Student: The target is a DUF1330 domain-containing protein from Pseudomonadota, with this sequence: MIFFVDEKIEDYARFCEWFNTEAVSQLEALGGKVLVQGVNSEDEQNLRLVMELPDSETLERLVTDPEFTAARVSAGVHVDTTVLTVLKD

The starting minibinder is: LKELINIGYKLAGSPGLNLELMKKDARRFRSLVFEEGVSSEMARRYGEQVLRALEVSIERTTDPKDKEKLIEIYKFNIDFFAELIREVEELEN

Computed backbone of the complex, before any changes:
Amino acid sequence: MIFFVDEKIEDYARFCEWFNTEAVSQLEALGGKVLVQGVNSEDEQNLRLVMELPDSETLERLVTDPEFTAARVSAGVHVDTTVLTVLKD
Amino acid sequence: LKELINIGYKLAGSPGLNLELMKKDARRFRSLVFEEGVSSEMARRYGEQVLRALEVSIERTTDPKDKEKLIEIYKFNIDFFAELIREVEELEN
Repeated sequence: MIFFVDEKIEDYARFCEWFNTEAVSQLEALGGKVLVQGVNSEDEQNLRLVMELPDSETLERLVTDPEFTAARVSAGVHVDTTVLTVLKD
Repeated sequence: LKELINIGYKLAGSPGLNLELMKKDARRFRSLVFEEGVSSEMARRYGEQVLRALEVSIERTTDPKDKEKLIEIYKFNIDFFAELIREVEELEN
């Protein structure tokens, strides 16, 4: 399944330090991958991700993992702004 | 599924450091838990991710007024999830 994430982040370079070294590995260990990673060119605090996971159960387990959510907060993600959309391809 | 996840994120964050807005989101979250038949195990997982996120936010927040509001939000969520989980468990039994 493919999902889109729209969220505010404090700093893109700081986000990438965590995301590219830890979050990508966790996603890949779950059988997923990152398809698109970037920020709005007119607002570099507005993160856009497109990612893939095997199924909705795996997605729900990841998003409810307390250490994963804590890591996102530590990396500067404003999790209250997160809007996750499941895409139909 | 996506609405439950996204409201869970509202609870896990601190939208405008506004307890009243968060209470509105908490009521919606509770409604979805019952409407969708969310298990007590899954409700517990949502509660754990919310509380851990708030703990990190409290730790990294330096403004004392913001930290106080975050602690208030954190305490509300402790009570909210404890009651919600108990309610779901009673329906399962």

Tutor: All the structures and binding effects we discuss are predicted by computation, not measured in a laboratory.

Student: What does Tyr46Thr do to the binder?

Tutor: Tyr46, on helix 3, hydrogen-bonds to the target's Glu60 and rests against Glu60 and Thr64. With threonine, predicted affinity falls sharply, and no reliable bound arrangement emerges. Threonine keeps a hydroxyl, but probably lacks the ring's reach and packing surface.

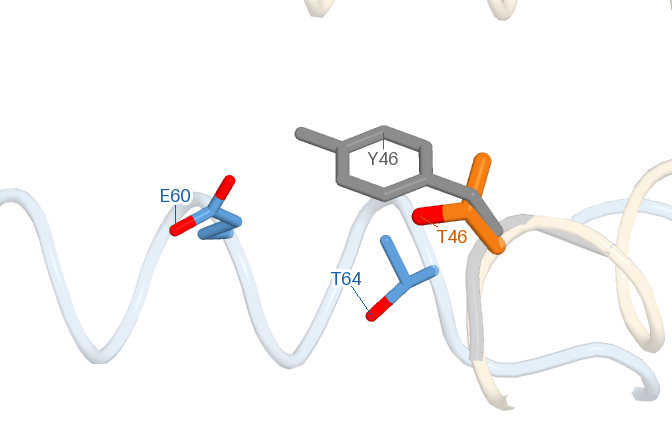
Tyr46Thr is overlaid on the reference pose, with the old side chain gray, the new one orange, and target Glu60 and Thr64 blue. Each close-up shows one of several predicted models, with close polar atoms joined by dashes; the description keeps to bonds found in a majority of the models.

Student: What about Leu4Arg, on helix 1?

Tutor: Leu4 only grazes target Glu60. The predicted effect is strongly negative, and the binder's placement becomes uncertain. So faint a contact doesn't explain the loss.

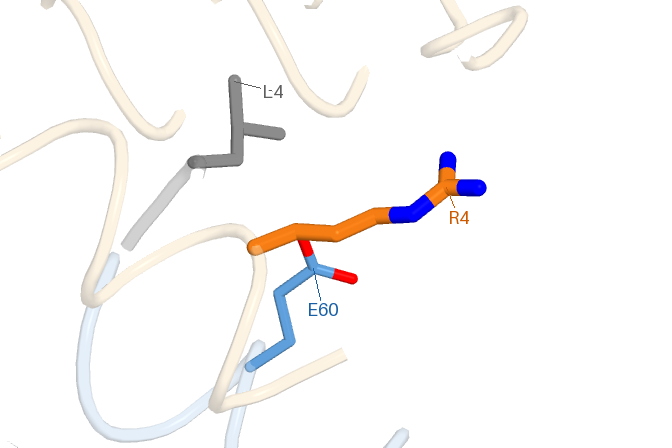
Leu4Arg is overlaid on the reference pose beside target Glu60.

Student: And Arg52Ile, on helix 3?

Tutor: Arg52 forms a salt bridge with target Glu67 and lies against Pro66 and Ala70. This mutant shows a large predicted loss, with no dependable model of the complex. Isoleucine offers nonpolar surface but cannot pair with glutamate, which suggests the charge matters.

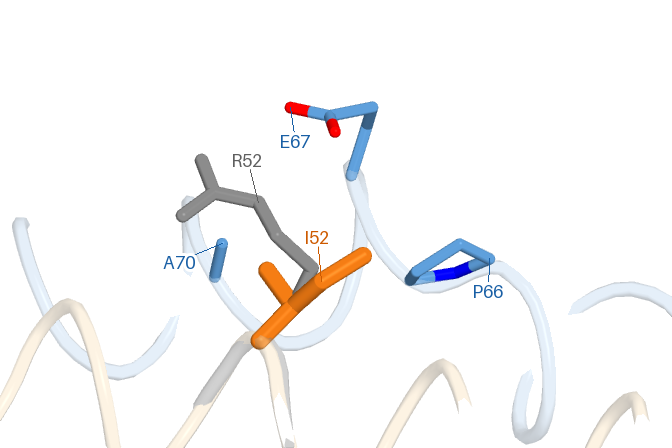
Arg52Ile is superimposed near target Pro66, Glu67 and Ala70.

Student: How does Arg45Ser fare?

Tutor: Arg45, also on helix 3, hydrogen-bonds to the target's Thr64 and Arg61 backbone. Predicted binding is much weaker, and the binder finds no clear position. Serine is probably too short to make those bonds.

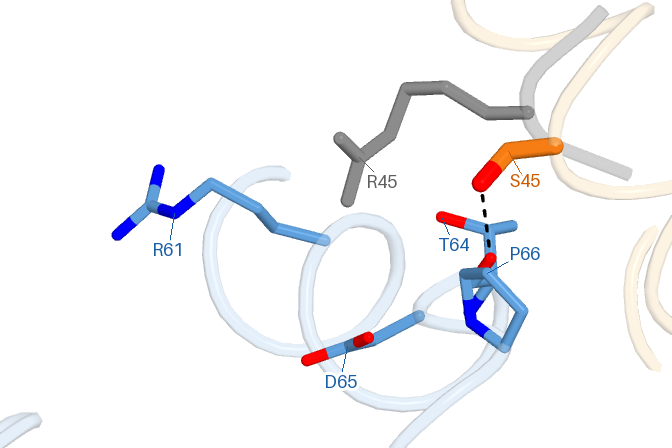
Arg45Ser is shown with target Arg61, Thr64, Asp65 and Pro66.

Student: What happens with Leu1Lys?

Tutor: Leu1, at the binder's tip, leans on target Ser56 and Glu60. The change is predicted to impair binding, though less severely than the previous ones, and leaves the docking uncertain. Lysine might seem suited to a nearby glutamate, but leucine's packing may be worth more.

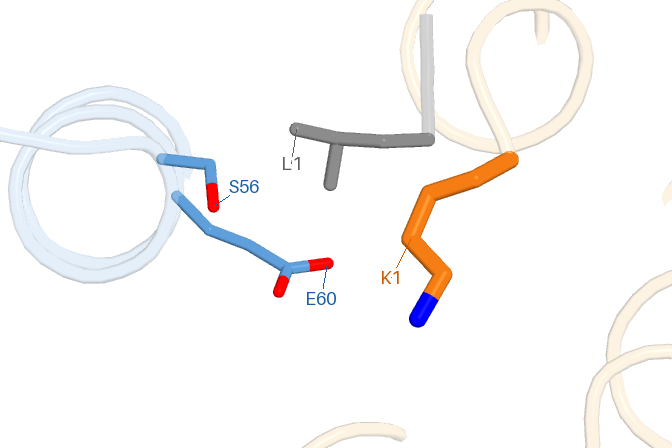
Leu1Lys is superimposed beside target Ser56 and Glu60.

Student: Suppose Leu4Asn, Tyr9Ile and Gln49Val come together?

Tutor: Leu4 brushes target Glu60. Tyr9, on helix 1, contacts target Val63, Arg72, Val79 and Thr82, hydrogen-bonding to Arg72, while Gln49, on helix 3, meets target Thr64 and Thr69. Predicted affinity falls steeply, and no trustworthy complex results. Isoleucine cannot keep the bond to Arg72, but any of the three changes could be responsible.

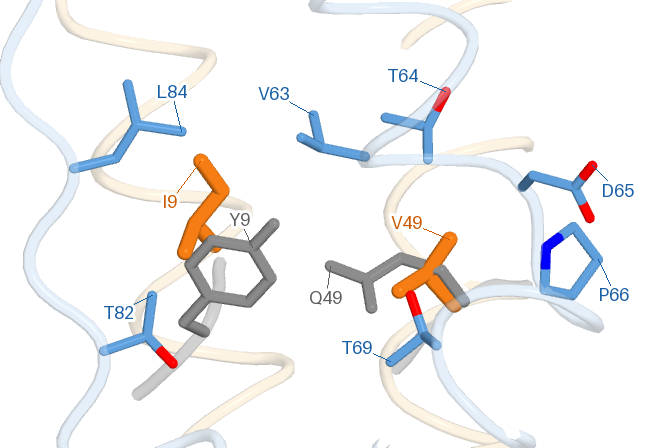
Tyr9Ile and Gln49Val are superimposed near target Val63, Thr64, Thr69 and Thr82.

Student: What of Gly13Thr, Arg45Tyr and Gln49His?

Tutor: Gly13, on helix 1, skims target Val79 and Asp80, while Arg45 and Gln49 both engage target Thr64. The predicted loss is large, with no settled binding mode. Losing arginine's hydrogen bonds may contribute, although this mutant cannot separate the changes.

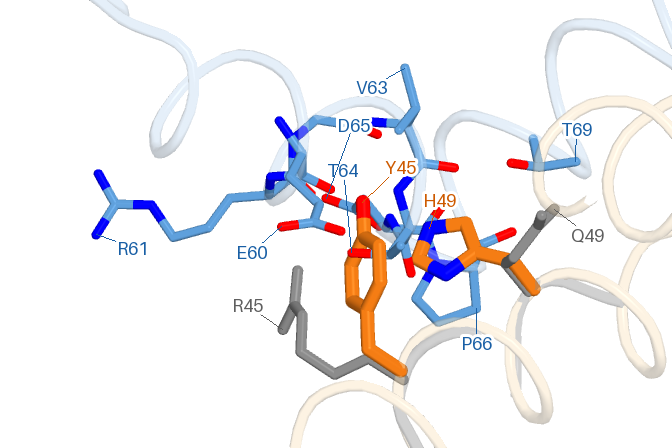
Gln49His and Arg45Tyr are superimposed near target Arg61, Thr64 and Thr69.

Student: And Arg45Tyr alone?

Tutor: That replaces just the arginine bonded to target Arg61 and Thr64. Predicted binding is again far weaker and the placement unreliable, so this change could suffice to explain the previous result. Neither small serine nor bulky tyrosine substitutes, suggesting a need for arginine's long, flexible hydrogen-bond donor.

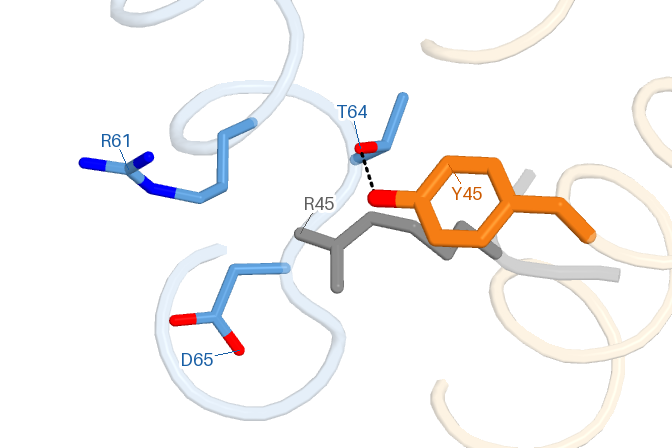
Arg45Tyr is shown with target Arg61, Thr64 and Asp65.

Student: How about Asn6Trp, Arg45His and Gln49Ile?

Tutor: Asn6, on helix 1, sits against Val83 and Leu84 in a target strand and hydrogen-bonds to the Leu84 backbone. The other two adjoin target Thr64. The predicted effect is strongly negative, without a credible bound structure. Tryptophan may crowd the strand, but Arg45 is lost too, so the cause stays open.

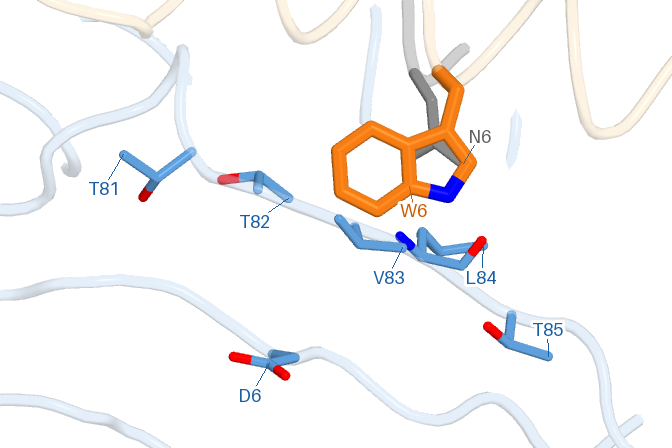
Asn6Trp is superimposed beside target Thr82, Val83, Leu84 and Thr85.

Student: What does Gln49Thr do by itself?

Tutor: Gln49 rests on target Thr64 and Thr69. Predicted affinity rises greatly, and this mutant replaces the starting design as the reference. Thr49 keeps both contacts and adds a hydrogen bond to the Thr64 backbone. Binder Met42 now also reaches Thr64, while Tyr9 loses its packing against target Arg72 and Val79. A short side chain with a hydroxyl probably suits this close approach to the target's backbone.

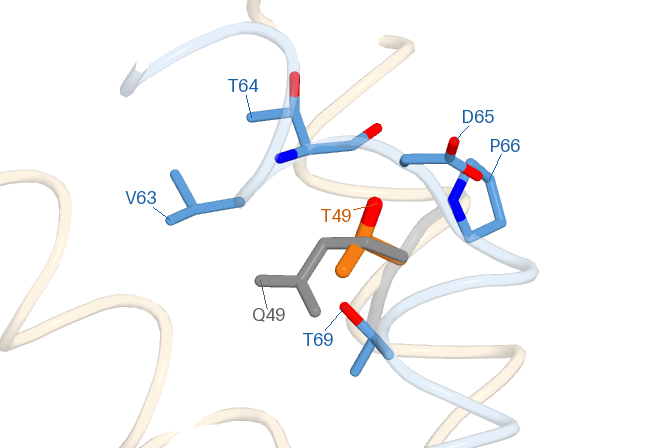
Gln49Thr is shown with target Thr64, Pro66 and Thr69.

Student: From that reference, what follows from Lys2Leu, Tyr9Gln and Ser14Gly?

Tutor: Lys2 only brushes target Leu84 and Val86, Tyr9 lies against target Val63 and Thr82, and Ser14, in a loop, grazes target Asp80. Together the changes are predicted to improve binding, and all three enter the reference.

Leu2 nestles against target Phe3, Leu84, Thr85 and Val86, a largely nonpolar patch that plausibly prefers leucine to lysine. Gln9 hydrogen-bonds to target Arg72 and contacts Val79 and Thr82, while Gly14 stays marginal. Binder Ile5 also trades target Val63 for Glu60. No single change can take the credit.

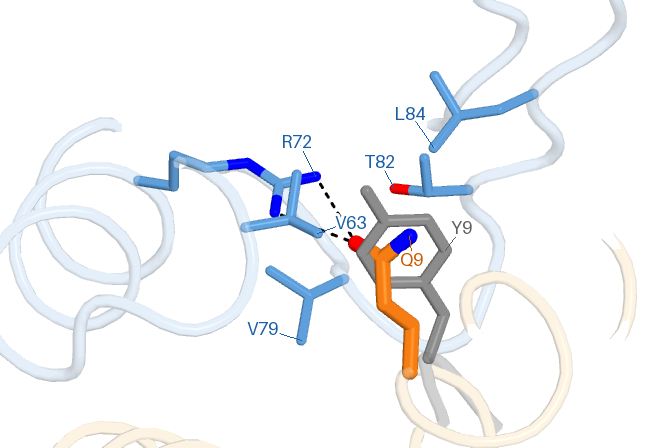
Tyr9Gln is shown with target Val63, Arg72, Val79 and Thr82.

Student: What about Lys10Met, Ser57Leu and Arg60Trp?

Tutor: Lys10 and Ser57 lightly touch target Asp80 and Val73, respectively. In this reference, binder Arg60 forms a salt bridge with target Glu10, rests on Val73 and bonds to its backbone, despite the target's like-charged Arg14 nearby. There is a large predicted loss, and the complex becomes ill-defined. Tryptophan cannot keep the salt bridge, a plausible cause, though its companions may contribute.

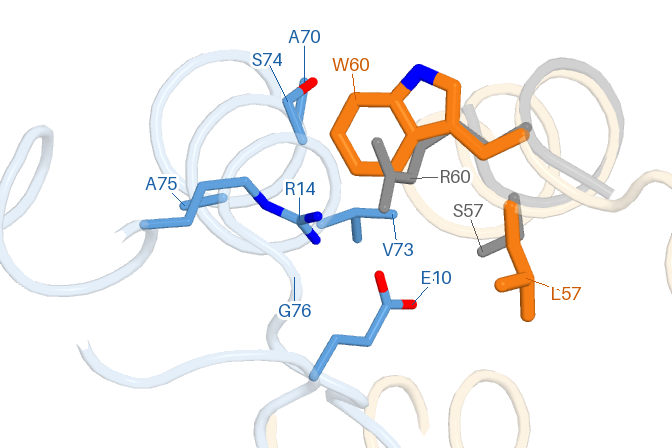
Arg60Trp and Ser57Leu are superimposed near target Glu10, Arg14 and Val73.

Student: And Ile7Tyr, Pro15Ser and Tyr74Lys?

Tutor: Ile7, on helix 1, and Tyr74, on helix 4, have no lasting contact with the target, and the loop residue Pro15 skims target Asp80. Predicted binding is stronger, making this mutant the reference. The new residues engage the target no more than the old ones, although binder Asn6 regains packing against target Val83. The contacts don't clearly explain the gain.

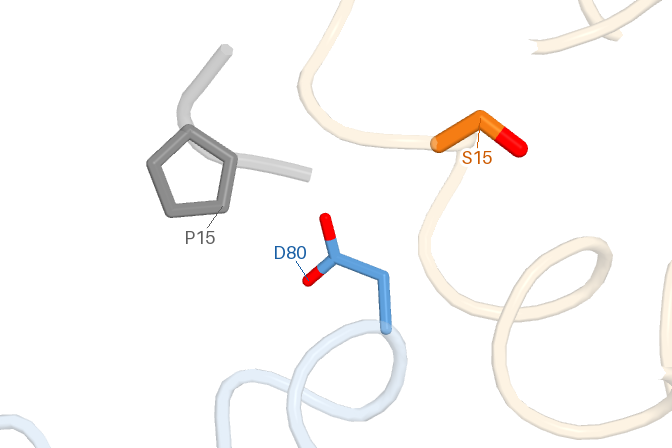
Pro15Ser is shown near target Asp80, with the earlier binder overlaid on the new pose.

Student: How do Ile5Met, Ala53Ile and Val56Ala turn out?

Tutor: Ile5 contacts target Leu59 and Glu60. On helix 3, Ala53 grazes target Thr69 and Val73, and Val56 covers target Ala70 and Val73. Predicted affinity falls a long way. Met5 adds target Val63 and Ile53 presses on Thr69, but Ala56 loses steady contact. Binder Arg52 also slips off Ala70, and Arg60 loses its links to target Glu10 and the Ser74 backbone. Extra bulk at 53, less at 56, or both may unseat this end of the helix.

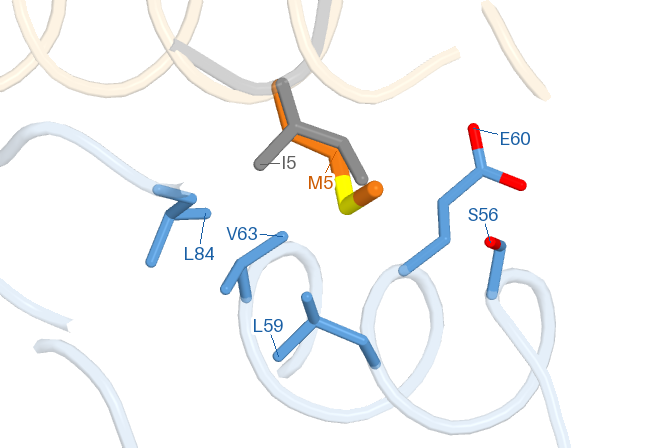
Ile5Met is shown with target Leu59, Glu60 and Val63.

Student: What happens with Ser15Lys, Thr49Glu and Arg60Trp?

Tutor: Ser15 brushes target Asp80. Thr49 bonds to the target's Thr64 backbone and touches Pro66 and Thr69, while Arg60 holds target Glu10, Val73 and Ser74. The combination is predicted to impair binding severely, leaving no convincing placement. Both the threonine hydroxyl and the salt bridge disappear, and either could matter.

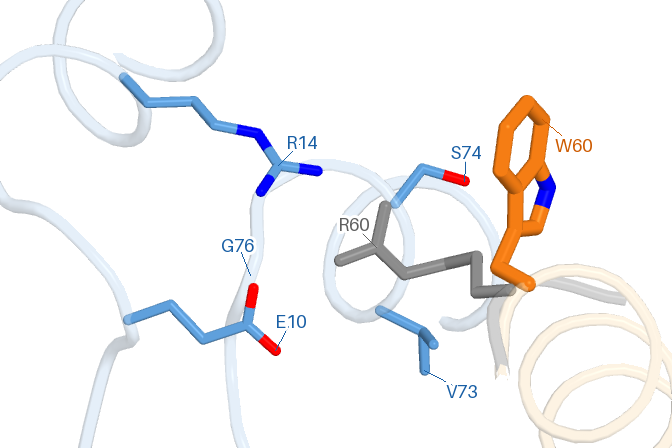
Arg60Trp is superimposed near target Glu10, Arg14, Val73 and Ser74.

Student: And Asn6Lys, Tyr46Thr and Thr49Tyr?

Tutor: The old residues hydrogen-bond to the target's Leu84 backbone, Glu60 and Thr64 backbone, respectively. The predicted effect is heavily negative, and the bound arrangement is uncertain. Tyr46Thr alone gives a large predicted loss in the starting design, so the other two changes can't be judged here.

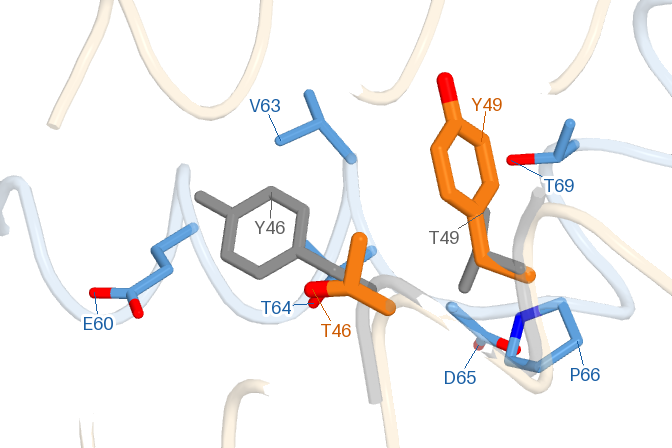
Thr49Tyr and Tyr46Thr are shown with target Glu60, Thr64, Pro66 and Thr69.

Student: Which design comes out best overall?

Tutor: The one carrying Lys2Leu, Ile7Tyr, Tyr9Gln, Ser14Gly, Pro15Ser, Gln49Thr and Tyr74Lys, whose predicted binding is far stronger than the starting design's and whose interface is modelled with confidence: LLELINYGQKLAGGSGLNLELMKKDARRFRSLVFEEGVSSEMARRYGETVLRALEVSIERTTDPKDKEKLIEIKKFNIDFFAELIREVEELEN

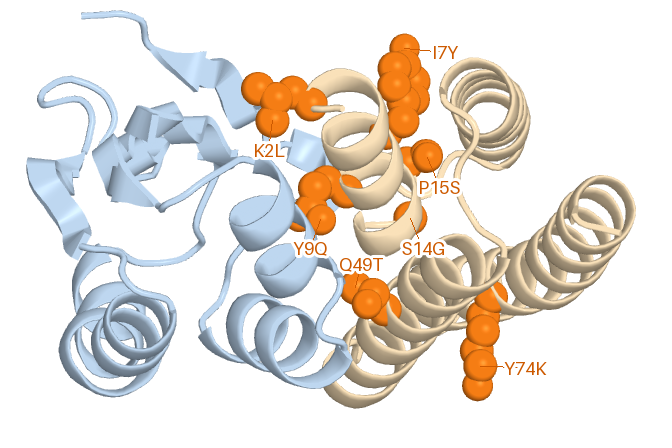
The whole final complex shows the target pale blue, the binder pale orange, and side chains differing from the start as orange spheres.

Student: So what does this target want from a binder?

Tutor: The predictions favor two helices that combine packing with well-placed polar groups. On binder helix 3, single changes give the firmest evidence: arginine at 45, tyrosine at 46 and a small threonine at 49 make hydrogen bonds around target Glu60 to Thr64, and arginine at 52 pairs with target Glu67. Combined changes also suggest keeping nonpolar Val56 against target Ala70 and Val73, and Arg60 near target Glu10.

Around helix 1, the predictions favor leucines at 1 and 4. Less directly, they support nonpolar Leu2 on the target's strands, Ile5 against target Leu59, and the amides of Asn6 and Gln9 bonding to the target's Leu84 backbone and Arg72.

They disfavor shortening the side chains at binder positions 45, 46 and 52, putting tyrosine at 45, and placing positive charge at 1 or 4. Bulky aromatics at 6, 49 and 60 also accompany large predicted losses, though only alongside other changes.